# Side-chain substitutions in a minibinder for YfiR

The target is a YfiR family protein from a Betaproteobacteria bacterium.

Target sequence: MVIASPTICARRRAMRALAGAVLALACDAERAAPRAQNLSEREIKAAYLFNFTRFAEWPASAFAEPTAPLRLCSLGGGPLDAALKQFEGKSIRDRRLSVRTDVGLDAVADCHLVYVAESEAVRLPAVRAIADRGAMLIVGEGDAAMERGAMIAFRPVERRLGFAVDLPAVRRSGVKLPAQLLALAVEVRQ

Starting binder sequence: MSKKDLLLQKLWMIFWMKDPDKGGKSSASVTFDEFVKNLEKYYKELKKVDPKQEKLYKEIKKLE

The predicted pose of the binder on its target:
């Protein structure tokens, strides 16, 4: 090997023995090796969000036309967004699911279901104000999200990730949740 | 939440998503506890519409 400038940091070695190899491996391992439970939890949340779109019923007035897509939007979902994208184009009765990730407040008005991550919980009152103008479900994280305007909130319980429902808020939205879905909630606030 | 419970919840959620026109009632109203209590029964139904899940089912059985 011909070396014009002799610094391990300046060149790559064949065995990934780069100058930062030890530090890079430690940093990469922390970033590249998320826990299996965290990955499974993202998949479970994405499956919940998809199922909420499958079982909830929006009024016809929520759609510009009979074939308009059902829009599932994510605000600050981060790694969850990859799991949500796998449902893009799935059939929901007579509509297709459209998944919109990395959504800002300016696009929320077009959404039928909005997931608001814990990191974006400060925006829940603004999302709720937009939702009050049309038929929109808001899903957040934990009881604090329900205090801030979420209508459904994920809630860990002993053996699974569950969800709670604010039934008066859902009724005001004009979206209907069937009894079969409500029976699966860990709490339905009356 | 144990690894077994996470995998069980994953399989339970797949049971929901594979609720065909005939099975909608059973998948929508089958609680997690009911699903786990009768896992073999409900997996027999899921296998008919989604045989790909046998790997996940076998992984769950290894943890029993």
């Amino acid at each position: 090997m011909v070396i014009a400038s002799p610094t391990i940091c300046a060149r790559r070695r064949a065995m990934r023995a780069l100058a930062g190899a030890v530090l890079a491996l430690a940093c990469d391992a922390e970033r590249a090796a998320p826990r299996a439970q965290n990955l499974s939890e993202r998949e479970i949340k994405a499956a919940y969000l998809f199922n909420f779109t499958r079982f909830a019923e929006w009024p016809a007035s929520a759609f510009a036309e009979p074939t308009a897509p059902l829009r599932l939007c994510s605000l600050g979902g981060g790694p969850l967004d990859a799991a949500l994208k796998q449902f893009e184009g799935k059939s929901i009765r007579d509509r297709r699911l459209s998944v919109r990730t990395d959504v800002g407040l300016d696009a929320v008005a077009d959404c039928h279901l909005v997931y608001v991550a814990e990191s974006e919980a400060v925006r829940l009152p603004a999302v709720r104000a937009i939702a009050d103008r049309g038929a929109m479900l808001i899903v957040g994280e934990g009881d604090a999200a329900m205090e801030r305007g979420a209508m459904i909130a994920f809630r860990p319980v002993e053996r699974r990730l569950g969800f709670a429902v604010d039934l008066p808020a859902v009724r005001r939205s004009g979206v209907k949740l069937p009894a079969q879905l409500l029976a699966l909630a860990v709490e339905v606030r009356q | 939440m144990s690894k077994k419970d996470l995998l069980l919840q994953k399989l339970w959620m797949i049971f929901w998503m594979k609720d065909p026109d005939k099975g909608g009632k059973s998948s929508a109203s089958v609680t997690f506890d009911e699903f786990v209590k009768n896992l073999e029964k409900y997996y027999k139904e899921l296998k008919k519409v989604d045989p790909k899940q046998e790997k996940l089912y076998k992984e769950i059985k290894k943890l029993e």

All structures and binding effects described here are predicted by computation, not measured in the laboratory.

## Step 1. Phe32Leu

The binder substitution Phe32Leu is disfavored by the calculation. In the starting design, our first template, Phe32 lies on helix 2 against target Arg159 and Arg160. With leucine, no reliable binding arrangement emerges. A flat aromatic ring probably covers the long arginine side chains better than a smaller, branched group.

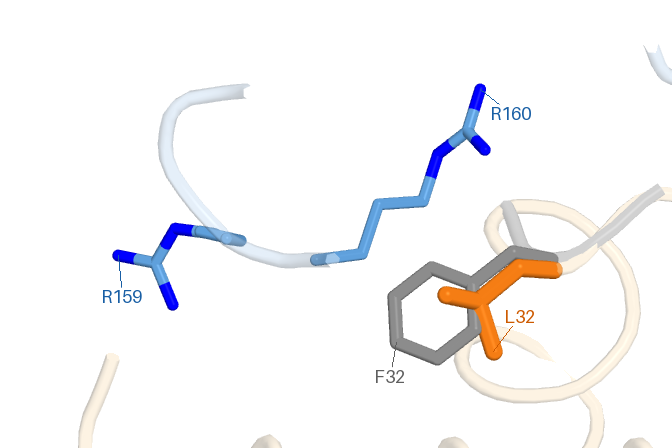
Phe32Leu near target Arg159 and Arg160, with the old side chain gray, the new one orange and target residues blue. Each close-up shows one of several predicted models, with close polar atoms joined by dashes; the discussion ignores those that don't recur across predictions.

## Step 2. Asp5Glu and Val36Ile

Together, Asp5Glu and Val36Ile come out behind in the prediction. Asp5, on helix 1, forms a salt bridge with target Arg159, which Val36 on helix 2 only grazes. Each substitution adds a carbon, and the variant has no dependable placement on the target. This step cannot separate their effects.

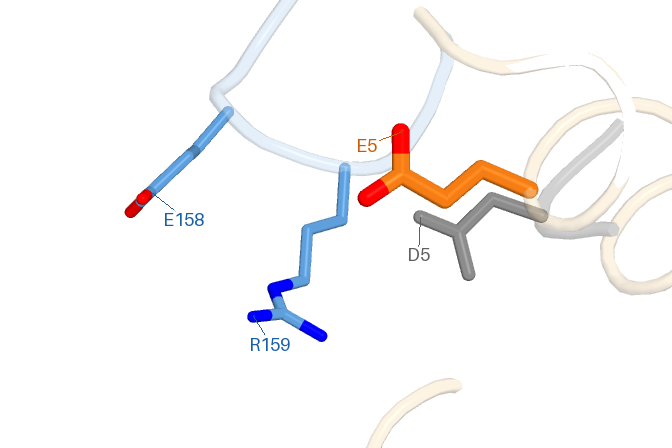
Asp5Glu beside target Glu158 and Arg159.

## Step 3. Met13Val and Ser29Pro

For Met13Val with Ser29Pro, the predicted effect is positive. On helix 1, Met13 rests against target Ala47 and Tyr48, whereas valine meets Ile44 and Ala47. Loop residue Ser29 only brushes target Gln180 and Leu184, while proline settles against Leu184. The binder's Met17 also gains a backbone hydrogen bond to target Arg54.

A compact hydrophobic side chain and a stiffer loop could each help, but neither is tested alone. Both enter the template.

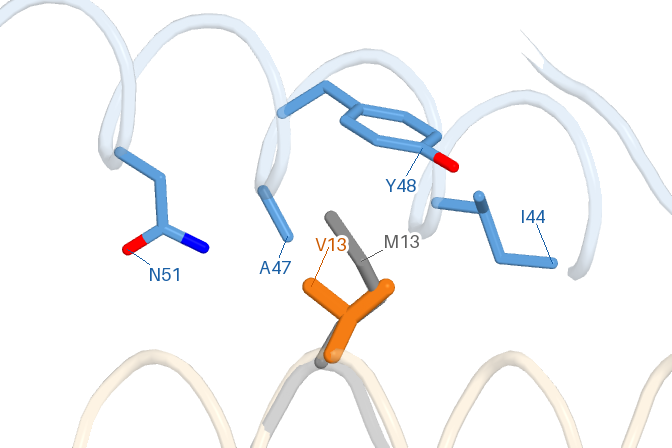
Met13Val among target Ile44, Ala47, Tyr48 and Asn51.

## Step 4. Gln9Asp and Met17Tyr

Gln9Asp with Met17Tyr falls far behind in the prediction, with no reliable complex. Gln9 on helix 1 lies against target Ile44, Arg160 and Leu161 and hydrogen-bonds to Tyr48 and the Leu161 backbone. Met17, further along the helix, contacts target Phe50 and Phe87. Aspartate is shorter than glutamine and lacks its donor group, while tyrosine may be too bulky; either could be responsible.

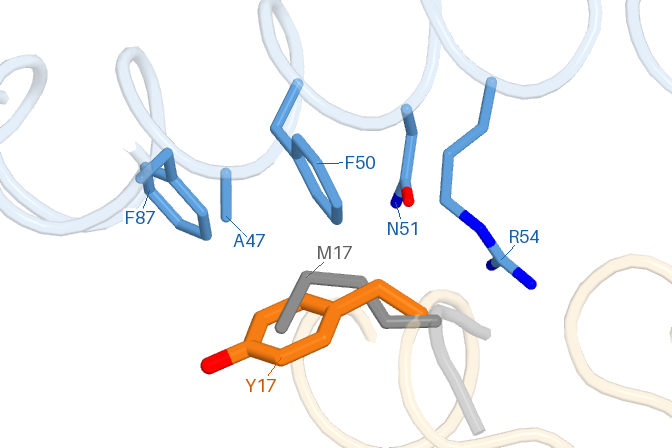
Met17Tyr with target Ala47, Phe50, Asn51, Arg54 and Phe87.

## Step 5. Ser26Lys

Ser26Lys leaves the prediction essentially unchanged. In this template, loop residue Ser26 has no persistent target contact, and lysine merely skims target Gln180. The added charge apparently finds little to do, and serine stays.

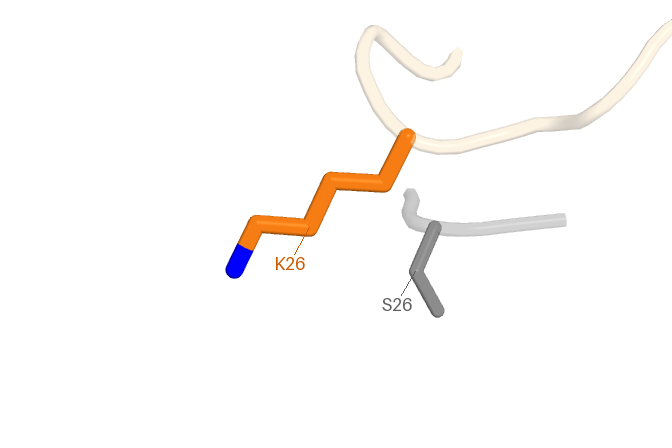
Ser26Lys, with the old binder overlaid on the new pose.

## Step 6. Met17Gln

The calculation strongly favors Met17Gln. Methionine contacts target Phe50 and Phe87, and its backbone hydrogen-bonds to Arg54. Glutamine keeps Phe50, gives up Phe87, leans against Arg54 in place of the backbone bond, and hydrogen-bonds to Asn51. Elsewhere in the binder, the Val13 and Asp19 backbones gain hydrogen bonds to target Asn51 and Arg54, respectively, and Lys10 nestles against target Glu43.

This site mixes aromatic and polar groups, so an amide of about methionine's length plausibly serves both. Gln17 joins the template.

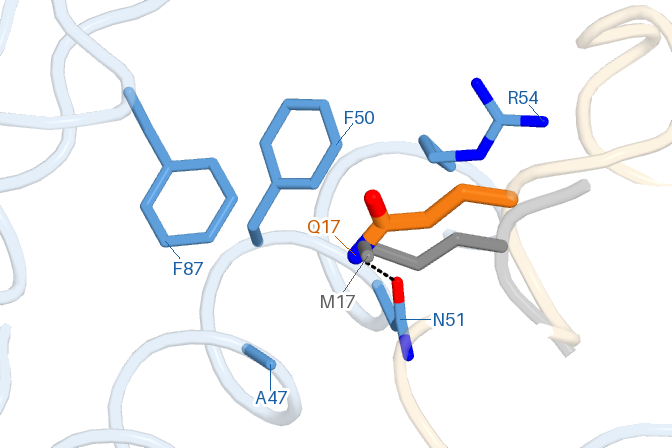
Met17Gln with target Ala47, Phe50, Asn51, Arg54 and Phe87.

## Step 7. Leu8Phe

Leu8Phe has a large negative predicted effect. Leu8 on helix 1 has only glancing contact with target Arg159, and phenylalanine has no lasting contact at all. The binder's Val13 loses target Ile44, and Gly24 loses its backbone hydrogen bond to target Glu57. Position 8's own contacts do not explain the penalty; the ring may disturb the binder's internal packing.

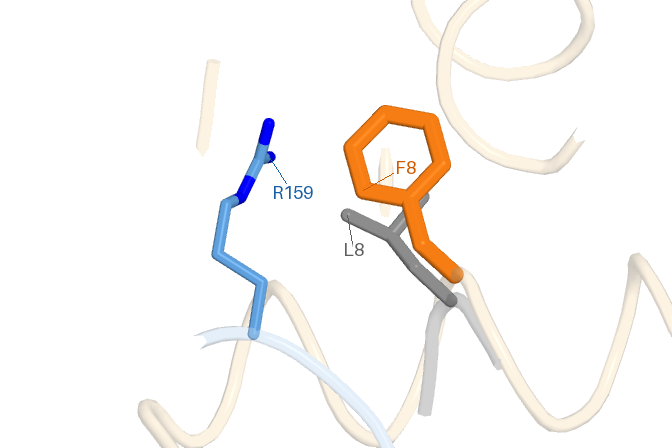
Leu8Phe near target Arg159.

## Step 8. Asp21Glu

Asp21Glu is strongly disfavored by the calculation. Loop residue Asp21 rests against target Arg54 and engages Arg93 through a salt bridge and a hydrogen bond to its backbone. Glutamate sustains none of these, and the backbone hydrogen bonds of binder Asp19 and Gly24 disappear too. The charge is conserved, so the carboxylate's exact position seems to matter.

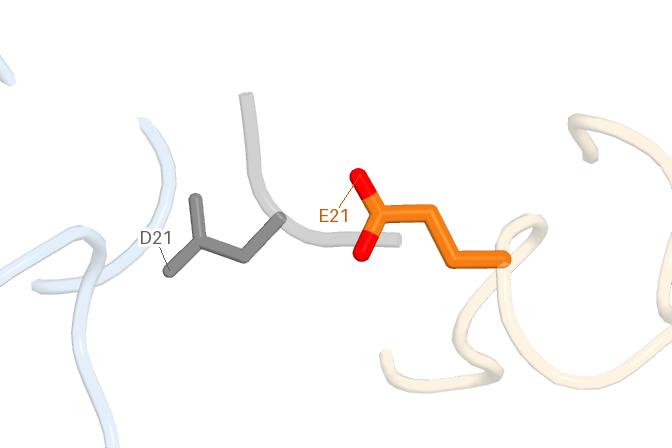
Asp21Glu, with the old binder superimposed on the new pose.

## Step 9. Leu7Phe and Val13Lys

The pair Leu7Phe and Val13Lys comes out far behind in the prediction. Leu7 on helix 1 just reaches target Ser40, whereas Val13 sits against Ile44, Ala47 and Tyr48. The variant cannot be placed with confidence. Forcing a long, charged lysine into that hydrophobic patch is a likely cause, though Phe7 may contribute.

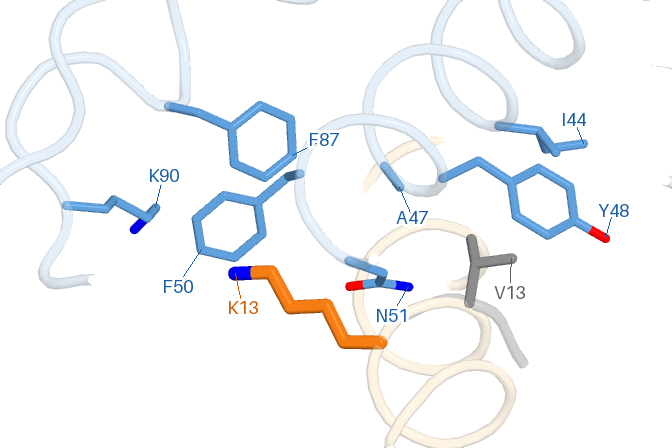
Val13Lys, overlaid on the earlier design's pose, with target Ile44, Ala47, Tyr48, Phe50, Asn51, Phe87 and Lys90.

## Step 10. Asp21Asn

With Asp21Asn, the predicted effect is strongly negative. Asparagine preserves aspartate's size but not its charge, and the contacts with target Arg54 and Arg93 vanish. Binder Val13 also loses target Ile44 and its hydrogen bond to Asn51. Read alongside step 8, this suggests that position 21 needs both a negative charge and a short reach.

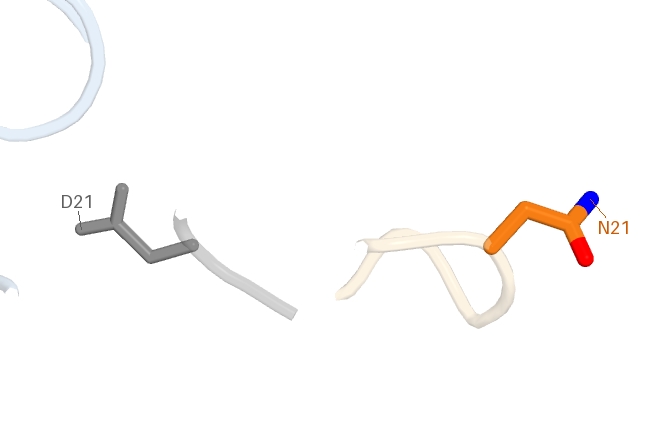
Asp21Asn, with the old binder laid over the new pose.

## Step 11. Val13Ser

The calculation disfavors Val13Ser by a wide margin. Valine's packing against target Ile44, Ala47 and Tyr48, and its backbone hydrogen bond to Asn51, give way to faint contact with Ala47 and Asn51. Binder Gln17 loses its own hydrogen bond to Asn51. Serine is probably too small and polar to fill the patch and support its neighbors.

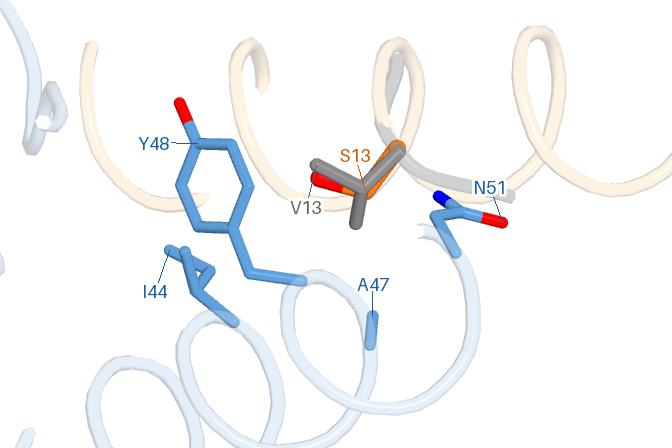
Val13Ser among target Ile44, Ala47, Tyr48 and Asn51.

## Step 12. Asp5Glu

On its own, Asp5Glu is about neutral in the prediction. Glutamate still lies against target Arg159 but no longer forms the salt bridge, which therefore appears dispensable. This points to Val36Ile, or the combination, as the problem in step 2, although the template has since changed. Asp5 is retained.

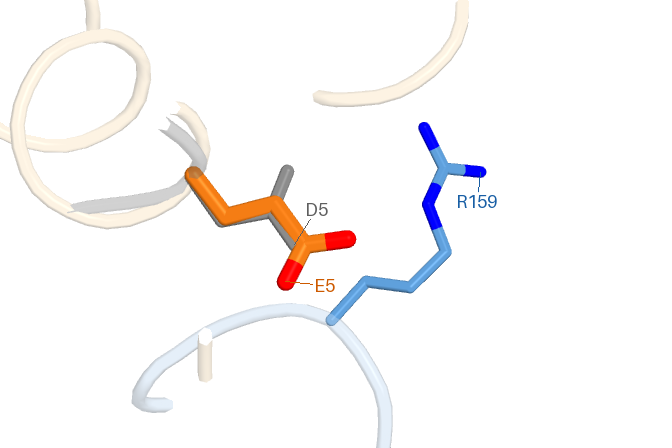
Asp5Glu beside target Arg159.

## Step 13. Pro20Leu and Val36Ala

Pro20Leu with Val36Ala is heavily disfavored by the calculation. Loop residue Pro20 grazes target Arg54, while leucine lies against Phe55. Alanine at 36, like valine, scarcely meets target Arg159. Meanwhile, binder Val13 loses target Ile44 and Tyr48, and Gln17 no longer leans on target Arg54. A looser loop or weaker support from helix 2 could outweigh the new hydrophobic contact.

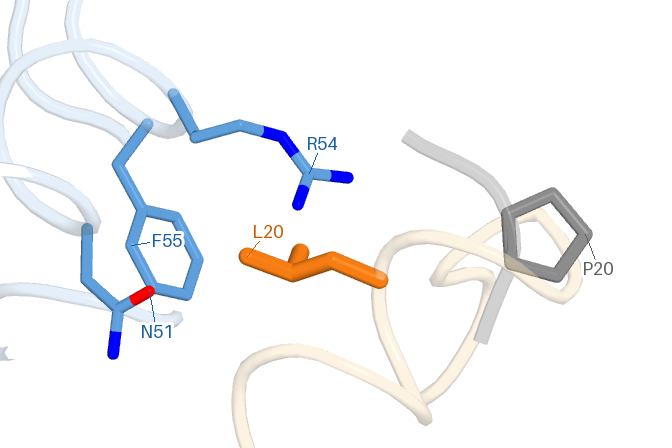
Pro20Leu with target Asn51, Arg54 and Phe55, the old binder overlaid on the new pose.

## Step 14. Leu7His and Lys25His

Leu7His and Lys25His together have a strongly negative predicted effect. Position 7 loses its light contact with target Ser40. In the loop, Lys25 brushes target Glu57 and Gln180, and histidine only Gln180. Binder Val13 again loses target Ile44 and its hydrogen bond to Asn51. The marginal contacts at the substituted positions do not account for so large a change.

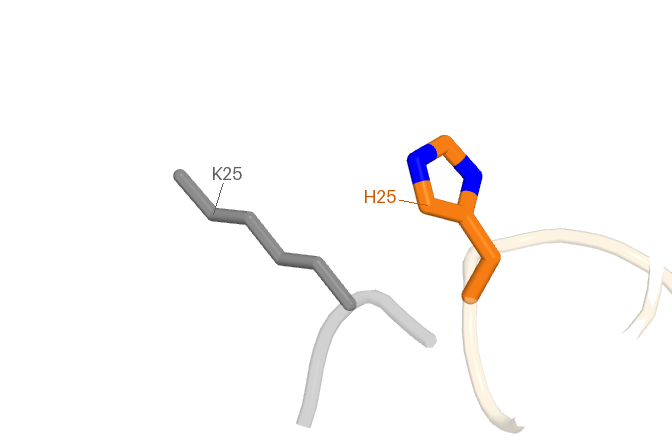
Lys25His, with the old binder superimposed on the new pose.

## Step 15. Ser26Gln and Val36Trp

The prediction puts Ser26Gln with Val36Trp far behind. Unlike in step 5, Ser26 now rests against target Phe55 and makes a backbone hydrogen bond to Gln180; glutamine keeps neither. Tryptophan makes fuller contact with target Arg159 than valine does, but binder Gln17 loses its hydrogen bond to target Asn51. Either larger side chain might shift the binder.

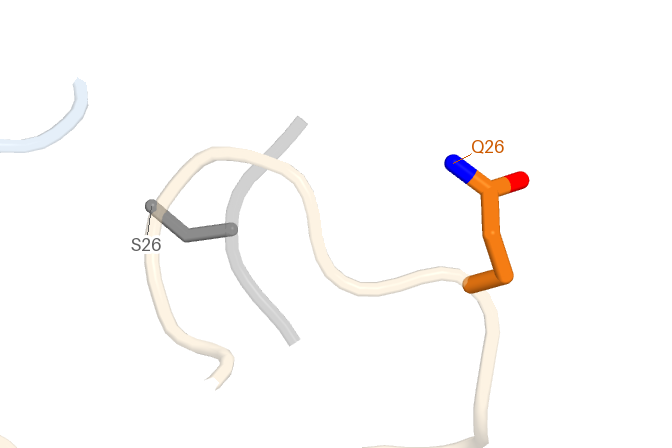
Ser26Gln, with the old binder laid over the new pose.

## Step 16. Gln9Met and Lys25Tyr

For Gln9Met with Lys25Tyr, the predicted effect is large and negative. Methionine contacts target Ile44, Tyr48, Arg160 and Leu161, but lacks glutamine's hydrogen bonds to Tyr48 and the Leu161 backbone. Tyr25 lies against target Phe55, and binder Asp19 loses its backbone hydrogen bond to target Arg54. Removing the amide is a plausible cause, although the tyrosine may also displace the loop.

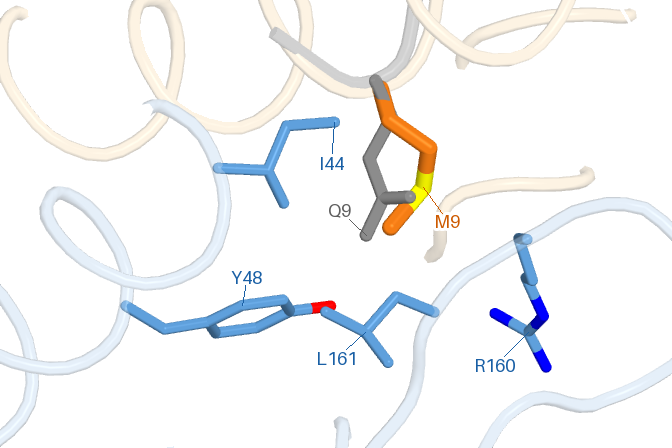
Gln9Met among target Ile44, Tyr48, Arg160 and Leu161.

## The resulting design

The best design overall is the template from step 6, carrying Met13Val, Met17Gln and Ser29Pro. It comes out far ahead of the starting binder in the prediction, with a confidently modelled interface.

Final binder sequence: MSKKDLLLQKLWVIFWQKDPDKGGKSSAPVTFDEFVKNLEKYYKELKKVDPKQEKLYKEIKKLE

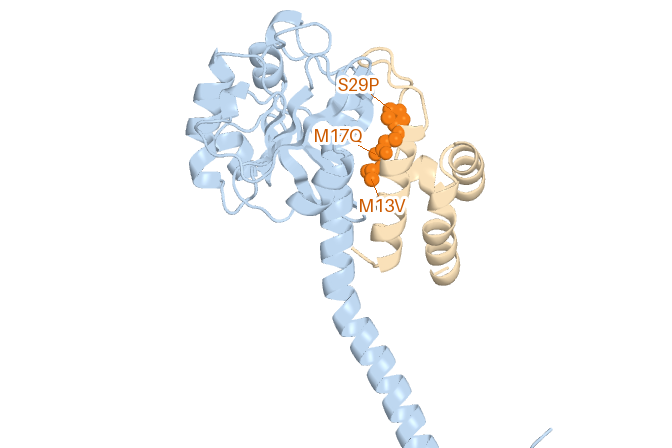
The final complex, with the target pale blue, the binder pale orange and side chains that differ from the start as orange spheres.

## What this target wants from a binder

On binder helix 1, the predictions favor a compact hydrophobic residue at 13, against target Ile44, Ala47 and Tyr48, and glutamine at 17, hydrogen-bonded to target Asn51. Gln9 supplies further hydrogen bonds, though it is never changed alone. Trp16, against target Tyr48, Asn51, Phe55, Leu181 and Leu184, and Lys10, paired with target Glu43, are prominent but untested.

Beyond that helix, the calculation favors aspartate specifically at 21, facing target Arg54 and Arg93, and an aromatic ring at 32, over target Arg159 and Arg160. Pro29, against target Phe55 and Leu184, is favored in combination with Val13. Position 5 accepts either acidic residue.

The predictions argue against polar or charged residues at 13, lengthening or neutralizing Asp21, and phenylalanine at 8. They also discourage trading the existing hydrogen bonds for hydrophobic bulk: variants that gain packing at 20, 25 or 36, each alongside another substitution, lose contacts elsewhere and come out behind.